The target is an NlpC/P60 domain-containing protein from Croceicoccus.

Target sequence: MSNPHTVAAAEAFVGSPFRLRGRDPMTGLDCVGLIAAVTDRVGGKARPPTSYGLRNTSINAMLSSASASGLRRTENPSAGDVLLFDLGAGQFHLAVAVGPEAIVHAHAGLRKVVQGKPDPSWKRIAAWQIPTHFKD

Starting minibinder: MSKEEEIRELERKAEEYYREMVEKYGPPPEEEGLSEEEKRELRLMVMGQSDDPEPRRNFIRYRRLLEELD

All structures and binding effects here are computed predictions, plausible but not measured.

## Design 1: The chain's end

What does D70→P do to the binder? Its terminal residue, D70, only brushes the target's R55.

Result: Predicted binding is essentially unchanged, and the starting design remains the running best. P70 makes no lasting contact, and nearby contacts shuffle in both directions. The tip of the chain probably contributes little.

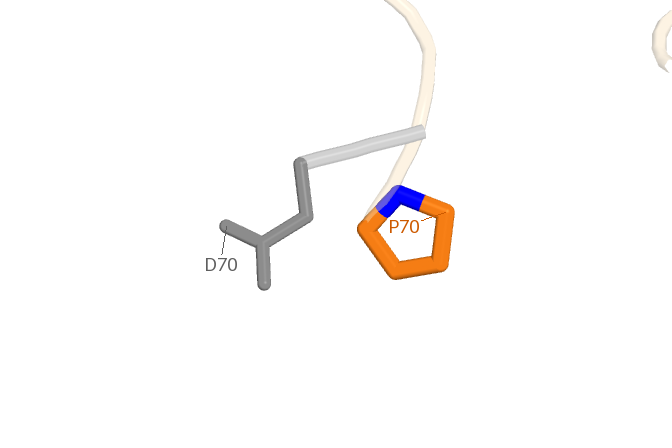
D70→P with the old binder overlaid on the new pose, in the close-up colours of gray for old, orange for new and blue for target residues, though none is near enough to draw here. Here and below, any dashes link polar atoms that lie close in one sampled model; the discussion ignores those that don't recur across predictions.

## Design 2: Proline in the long loop

How does E30→P fare? E30 sits in the loop between the binder's first two helices and rests against the target's R19.

Result: The change is predicted to boost binding, and this becomes the running best. P30 forms a backbone hydrogen bond to the target's R19, while the binder's P29 settles against the target's R111 and its L66 against the target's R55. Proline restricts backbone motion, so it may hold the loop in a shape that suits the target.

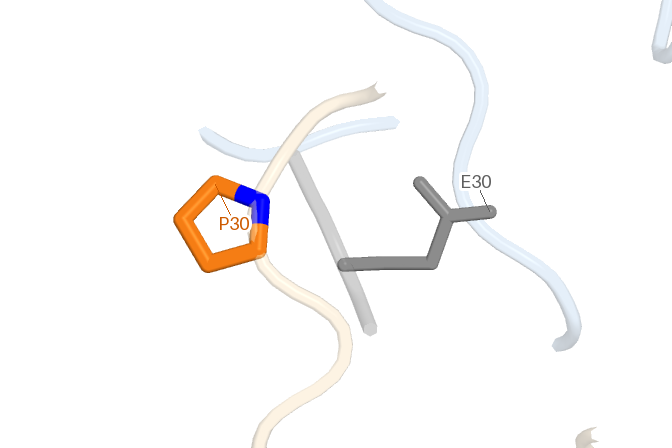
E30→P with the old binder overlaid on the new pose and no target residue close enough to draw.

## Design 3: Glutamine in helix 1

What happens with M21→Q? The methionine, in the binder's first helix, packs against the target's G109.

Result: The design scores below the running best. Q21 gives up that packing and only grazes the target's R111, and new hydrogen bonds elsewhere do not compensate. Glycine leaves the target's backbone exposed, and a flexible, nonpolar methionine probably covers it better than a polar amide can.

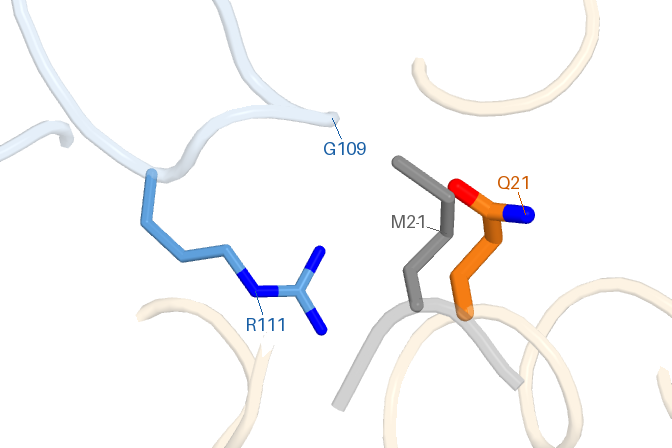
M21→Q beside the target's G109 and R111.

## Design 4: Removing a hydroxyl

What is the effect of Y62→F in the binder's third helix? Y62 has only a glancing contact with the target's L54.

Result: Predicted binding is reduced. F62 has no stable target contact. The binder's G26 also loses its backbone hydrogen bond to the target's R111, and its L66 leaves the target's R55. The hydroxyl may help position the binder indirectly, but the local contacts do not explain the loss.

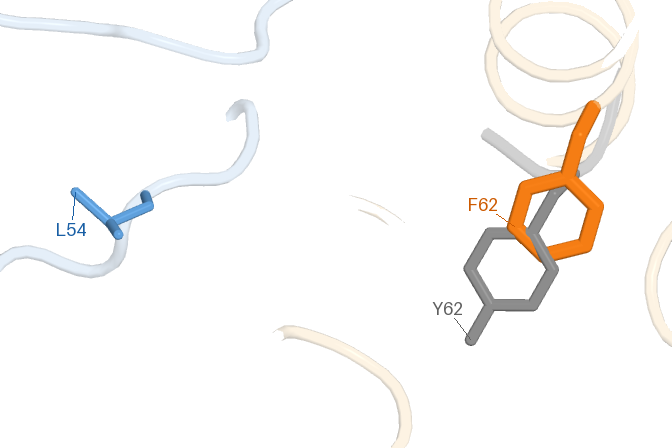
Y62→F near the target's L54.

## Design 5: Two loop positions

How do P27→W and L34→V work together? Both lie in the binder's long loop, where P27 skims the target's R111 and L34 skims the target's L20.

Result: The pair brings a large predicted loss. The binder can no longer be placed reliably, so there are no new contacts to interpret. Tryptophan could crowd or reshape the loop, and valine could fall short of the target, but their effects cannot be separated.

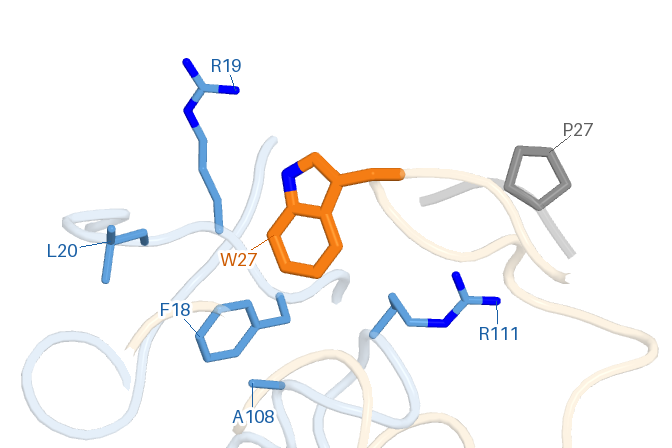
P27→W, overlaid on the earlier design's pose, with the target's F18, R19, L20, A108 and R111.

## Design 6: Glutamine in the loop

And what about P27→Q on its own? This replaces the same binder proline, lightly touching the target's R111, with a flexible polar residue.

Result: It is predicted to diminish binding, even though Q27 makes a backbone hydrogen bond to R111. Such a bond needs no glutamine side chain. Both designs that replace P27 fall behind, which suggests that its ring helps shape the loop.

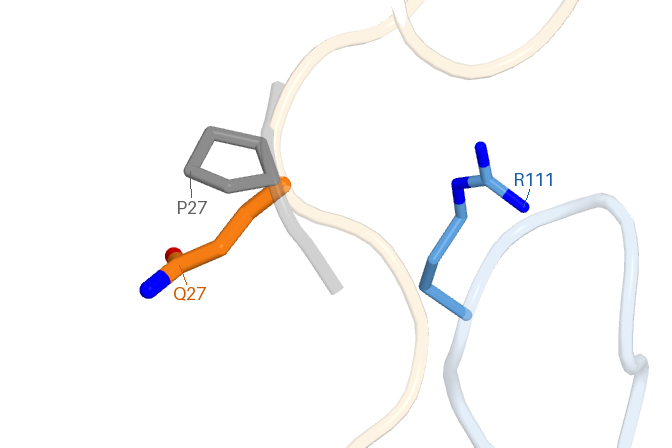
P27→Q next to the target's R111.

## Design 7: Two conservative swaps

What comes of combining E31→Q with V46→I? The binder's loop residue E31 is just within reach of the target's R19, while V46, in helix 2, packs against the target's A108 and G109.

Result: The combination scores below the running best. Q31 packs against the target's R19 and L20 and hydrogen-bonds to the L20 backbone, and I46 keeps valine's partners. However, the binder's E41 loses its salt bridge to the target's R21, and its M45 leaves the target's L20. The new contacts may come at the expense of more useful ones, though neither change can be singled out.

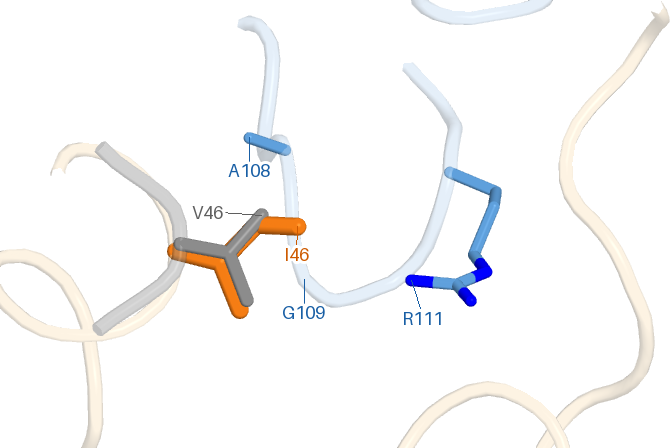
V46→I with the target's A108, G109 and R111.

## Design 8: Helices 2 and 3

What follows from L42→N plus F59→W? The binder's L42, in helix 2, lies against the target's F18, and its F59, in helix 3, against the target's L54 and Q91.

Result: Predicted binding is sharply reduced, with no trustworthy arrangement of the complex. Asparagine is a poor chemical match for a phenyl ring, and tryptophan may be too large for the space phenylalanine fills. Either change, or both, could be responsible.

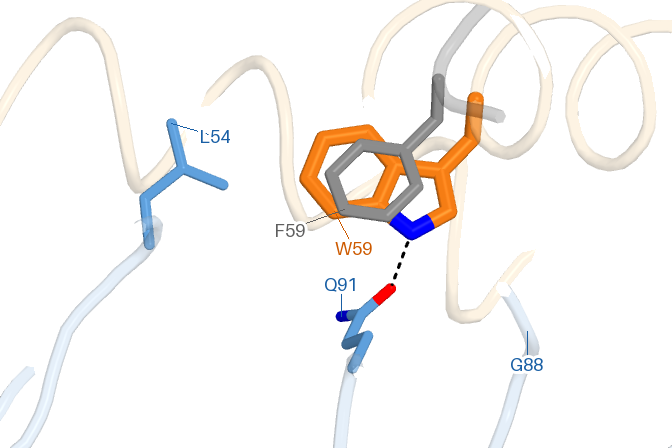
F59→W among the target's L54, G88 and Q91.

## Design 9: A longer side chain

How does V46→M compare? The binder's compact valine sits against the target's A108 and G109.

Result: This is a predicted loss. M46 touches the same residues, but the binder's neighbouring M45 comes away from the target's L20, as it does in the design containing I46. Extra bulk at position 46 may nudge helix 2 out of its preferred seat.

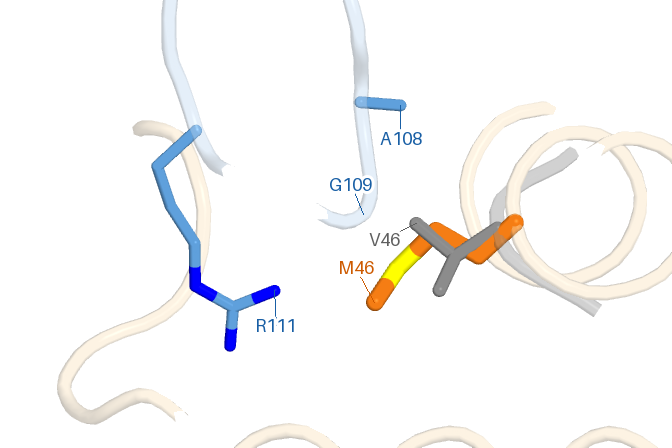
V46→M facing the target's A108, G109 and R111.

## Design 10: A ring in helix 1

What does M21→F do? It puts an aromatic ring where the binder's methionine meets the target's G109.

Result: The design scores far below the running best, and its position on the target is too uncertain to read contacts from. Given the earlier loss with glutamine, this spot seems to need both nonpolar character and a slim, flexible shape.

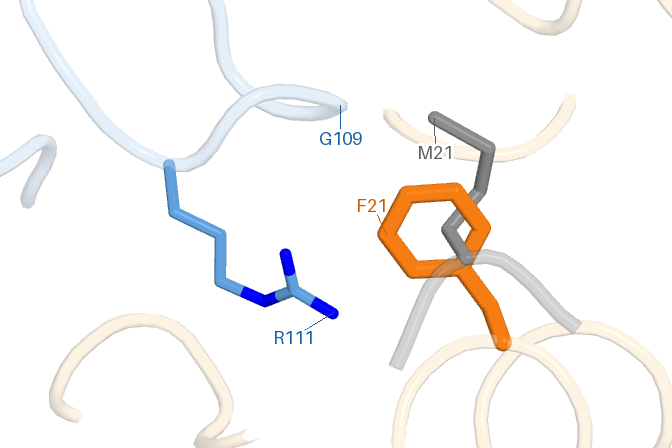
M21→F beside the target's G109 and R111.

## Design 11: Alanine and tyrosine

What happens when G48→A joins E67→Y? The binder's G48, in helix 2, scarcely reaches the target's L87 and Q91, and E67, in helix 3, has no consistent partner on the target.

Result: Predicted binding is improved, and both changes enter the running best. A48 packs against the target's L87 and Y67 against the target's R55. The binder's F59 also reaches the target's G88, although its L42 slips off the target's F18. Alanine stabilizes helices and may fill a small gap, while tyrosine offers arginine a broad face to lie on. How the gain divides between them is unknown.

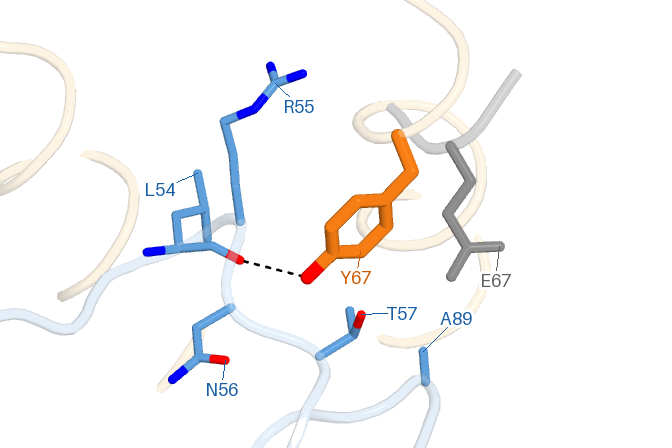
E67→Y with the target's L54, R55, N56, T57 and A89.

## Design 12: Valine and histidine

How does the binder respond to P29→V with E41→H? Its loop residue P29 packs against the target's F18 and R111. Its E41, in helix 2, lies against the target's L20 and L54 and forms a salt bridge with the target's R21.

Result: Predicted binding holds about level, so neither change is kept. V29 and H41 preserve the packing, but the salt bridge goes, as does the contact between the binder's L44 and the target's L54. Packing may matter more than charge at position 41, unless the two changes offset each other.

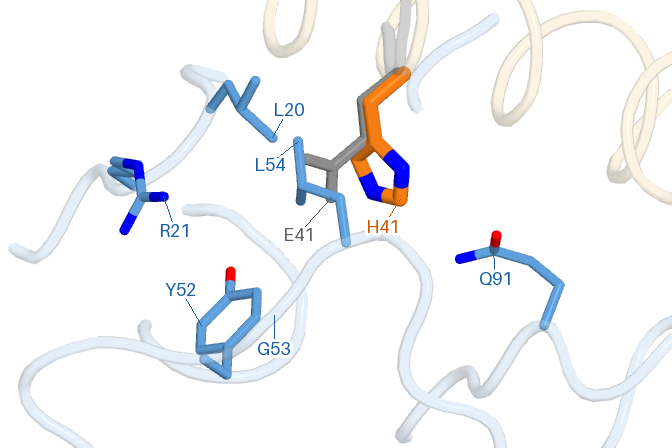
E41→H near the target's L20, R21, L54 and Q91.

## Design 13: A ring in helix 2

What is the effect of L44→F? This binder leucine leans on the target's L54.

Result: There is no clear predicted gain or loss, and the running best stands. F44 only brushes L54, while the binder's A48 and F59 lose touch with the target's L87 and G88, respectively. Close packing at position 44 appears dispensable.

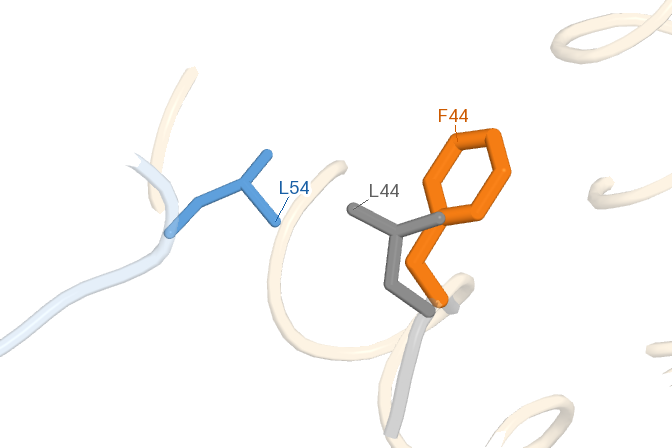
L44→F next to the target's L54.

## Design 14: Two polar replacements

What do P30→D and Y67→Q do together? In the running best, the binder's P30 rests on the target's R19 and its Y67 on the target's R55.

Result: They are predicted to diminish binding. D30 adds a salt bridge to the target's R19, and Q67 trades R55 for the target's T57 and a hydrogen bond to the backbone of its A89. Meanwhile, the binder's P27 and P29 lose their hold on the target's R111, and its E38 loses a salt bridge to the target's R21. A looser loop, the missing aromatic ring or both could outweigh the new polar contacts.

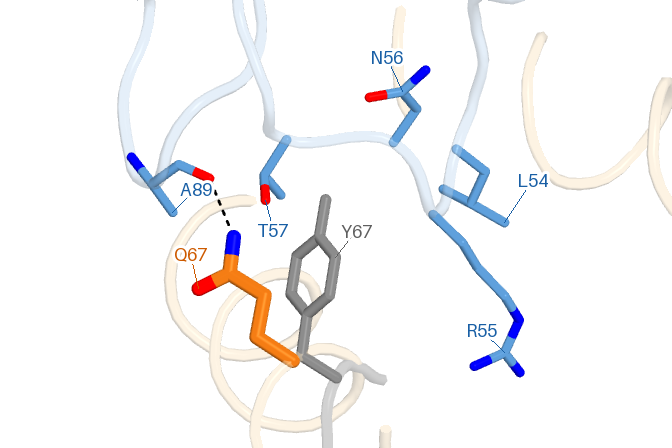
Y67→Q with the target's L54, R55, N56, T57 and A89.

## Design 15: A smaller side chain

How does V22→A fare? V22, in the binder's first helix, makes only slight contact with the target's R111.

Result: The design scores above the running best and takes its place. A22 also just grazes R111, so its own contacts do not explain the gain. Elsewhere, the binder's L42 now packs against the target's F18 and L20, while its L44 leaves the target's L54. Alanine suits helices better than valine and may let the binder settle more comfortably.

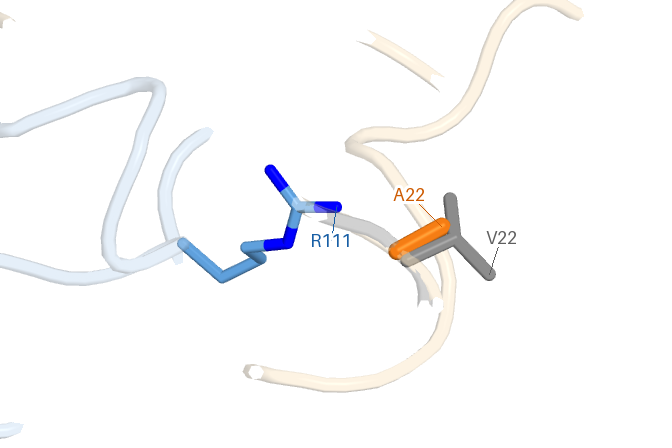
V22→A near the target's R111.

## Design 16: Leucine in helix 3

What happens with F59→L? The binder's phenylalanine spreads across the target's L87, G88 and Q91.

Result: Predicted binding is reduced. L59 merely skims the target's A89, and the binder's R63 loses both its packing and its hydrogen bond with the target's Q91. Leucine probably cannot cover this surface as the flat ring does. Since the design containing W59 also falls behind, phenylalanine may be the best-fitting size.

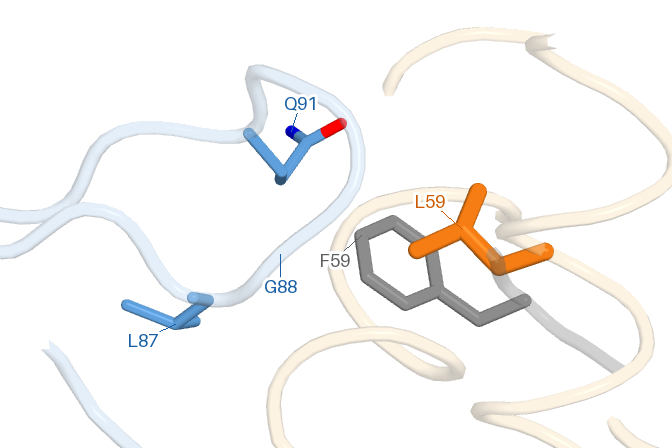
F59→L facing the target's L87, G88 and Q91.

## What the predictions favor

The best overall is design 15, which carries V22→A, E30→P, G48→A and E67→Y. It scores far above the starting design, with a confidently predicted interface.

Final sequence: MSKEEEIRELERKAEEYYREMAEKYGPPPPEEGLSEEEKRELRLMVMAQSDDPEPRRNFIRYRRLLYELD

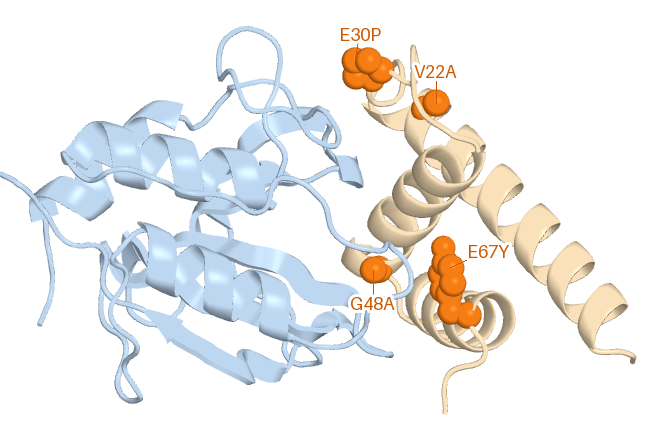
The final complex, with the target pale blue, the binder pale orange and the side chains that differ from the start as orange spheres.

The predictions favor closely fitted nonpolar side chains at the centre of the interface. The target's A108 and G109 suit a flexible M21 and a compact V46 on the binder, and the target's F18 and L20 suit L42, with M45 also against F18. Alanine is favored at binder position 22.

In the binder's long loop, the predictions favor proline at positions 27 and 30, with the backbone hydrogen-bonding to the target's R111. In helix 3, they favor F59 across the target's L87, G88 and Q91. The binder's Y67 on the target's R55 and its A48 on the target's L87 are favored as a pair.

Polar contacts surround this packing: the binder's E38 pairs with the target's R21, Q49 with the target's H107 and A108, R56 with the target's D119, and R63 with the target's A89 to Q91. These binder residues are never varied, so their individual worth is untested.

Binder positions 29, 41, 44 and 70 appear more tolerant. The predictions argue against a polar or aromatic residue at 21, extra bulk at 46, a smaller side chain at 59 and removing the hydroxyl of Y62. They also discourage gaining a hydrogen bond or salt bridge at the cost of loop shape or existing packing.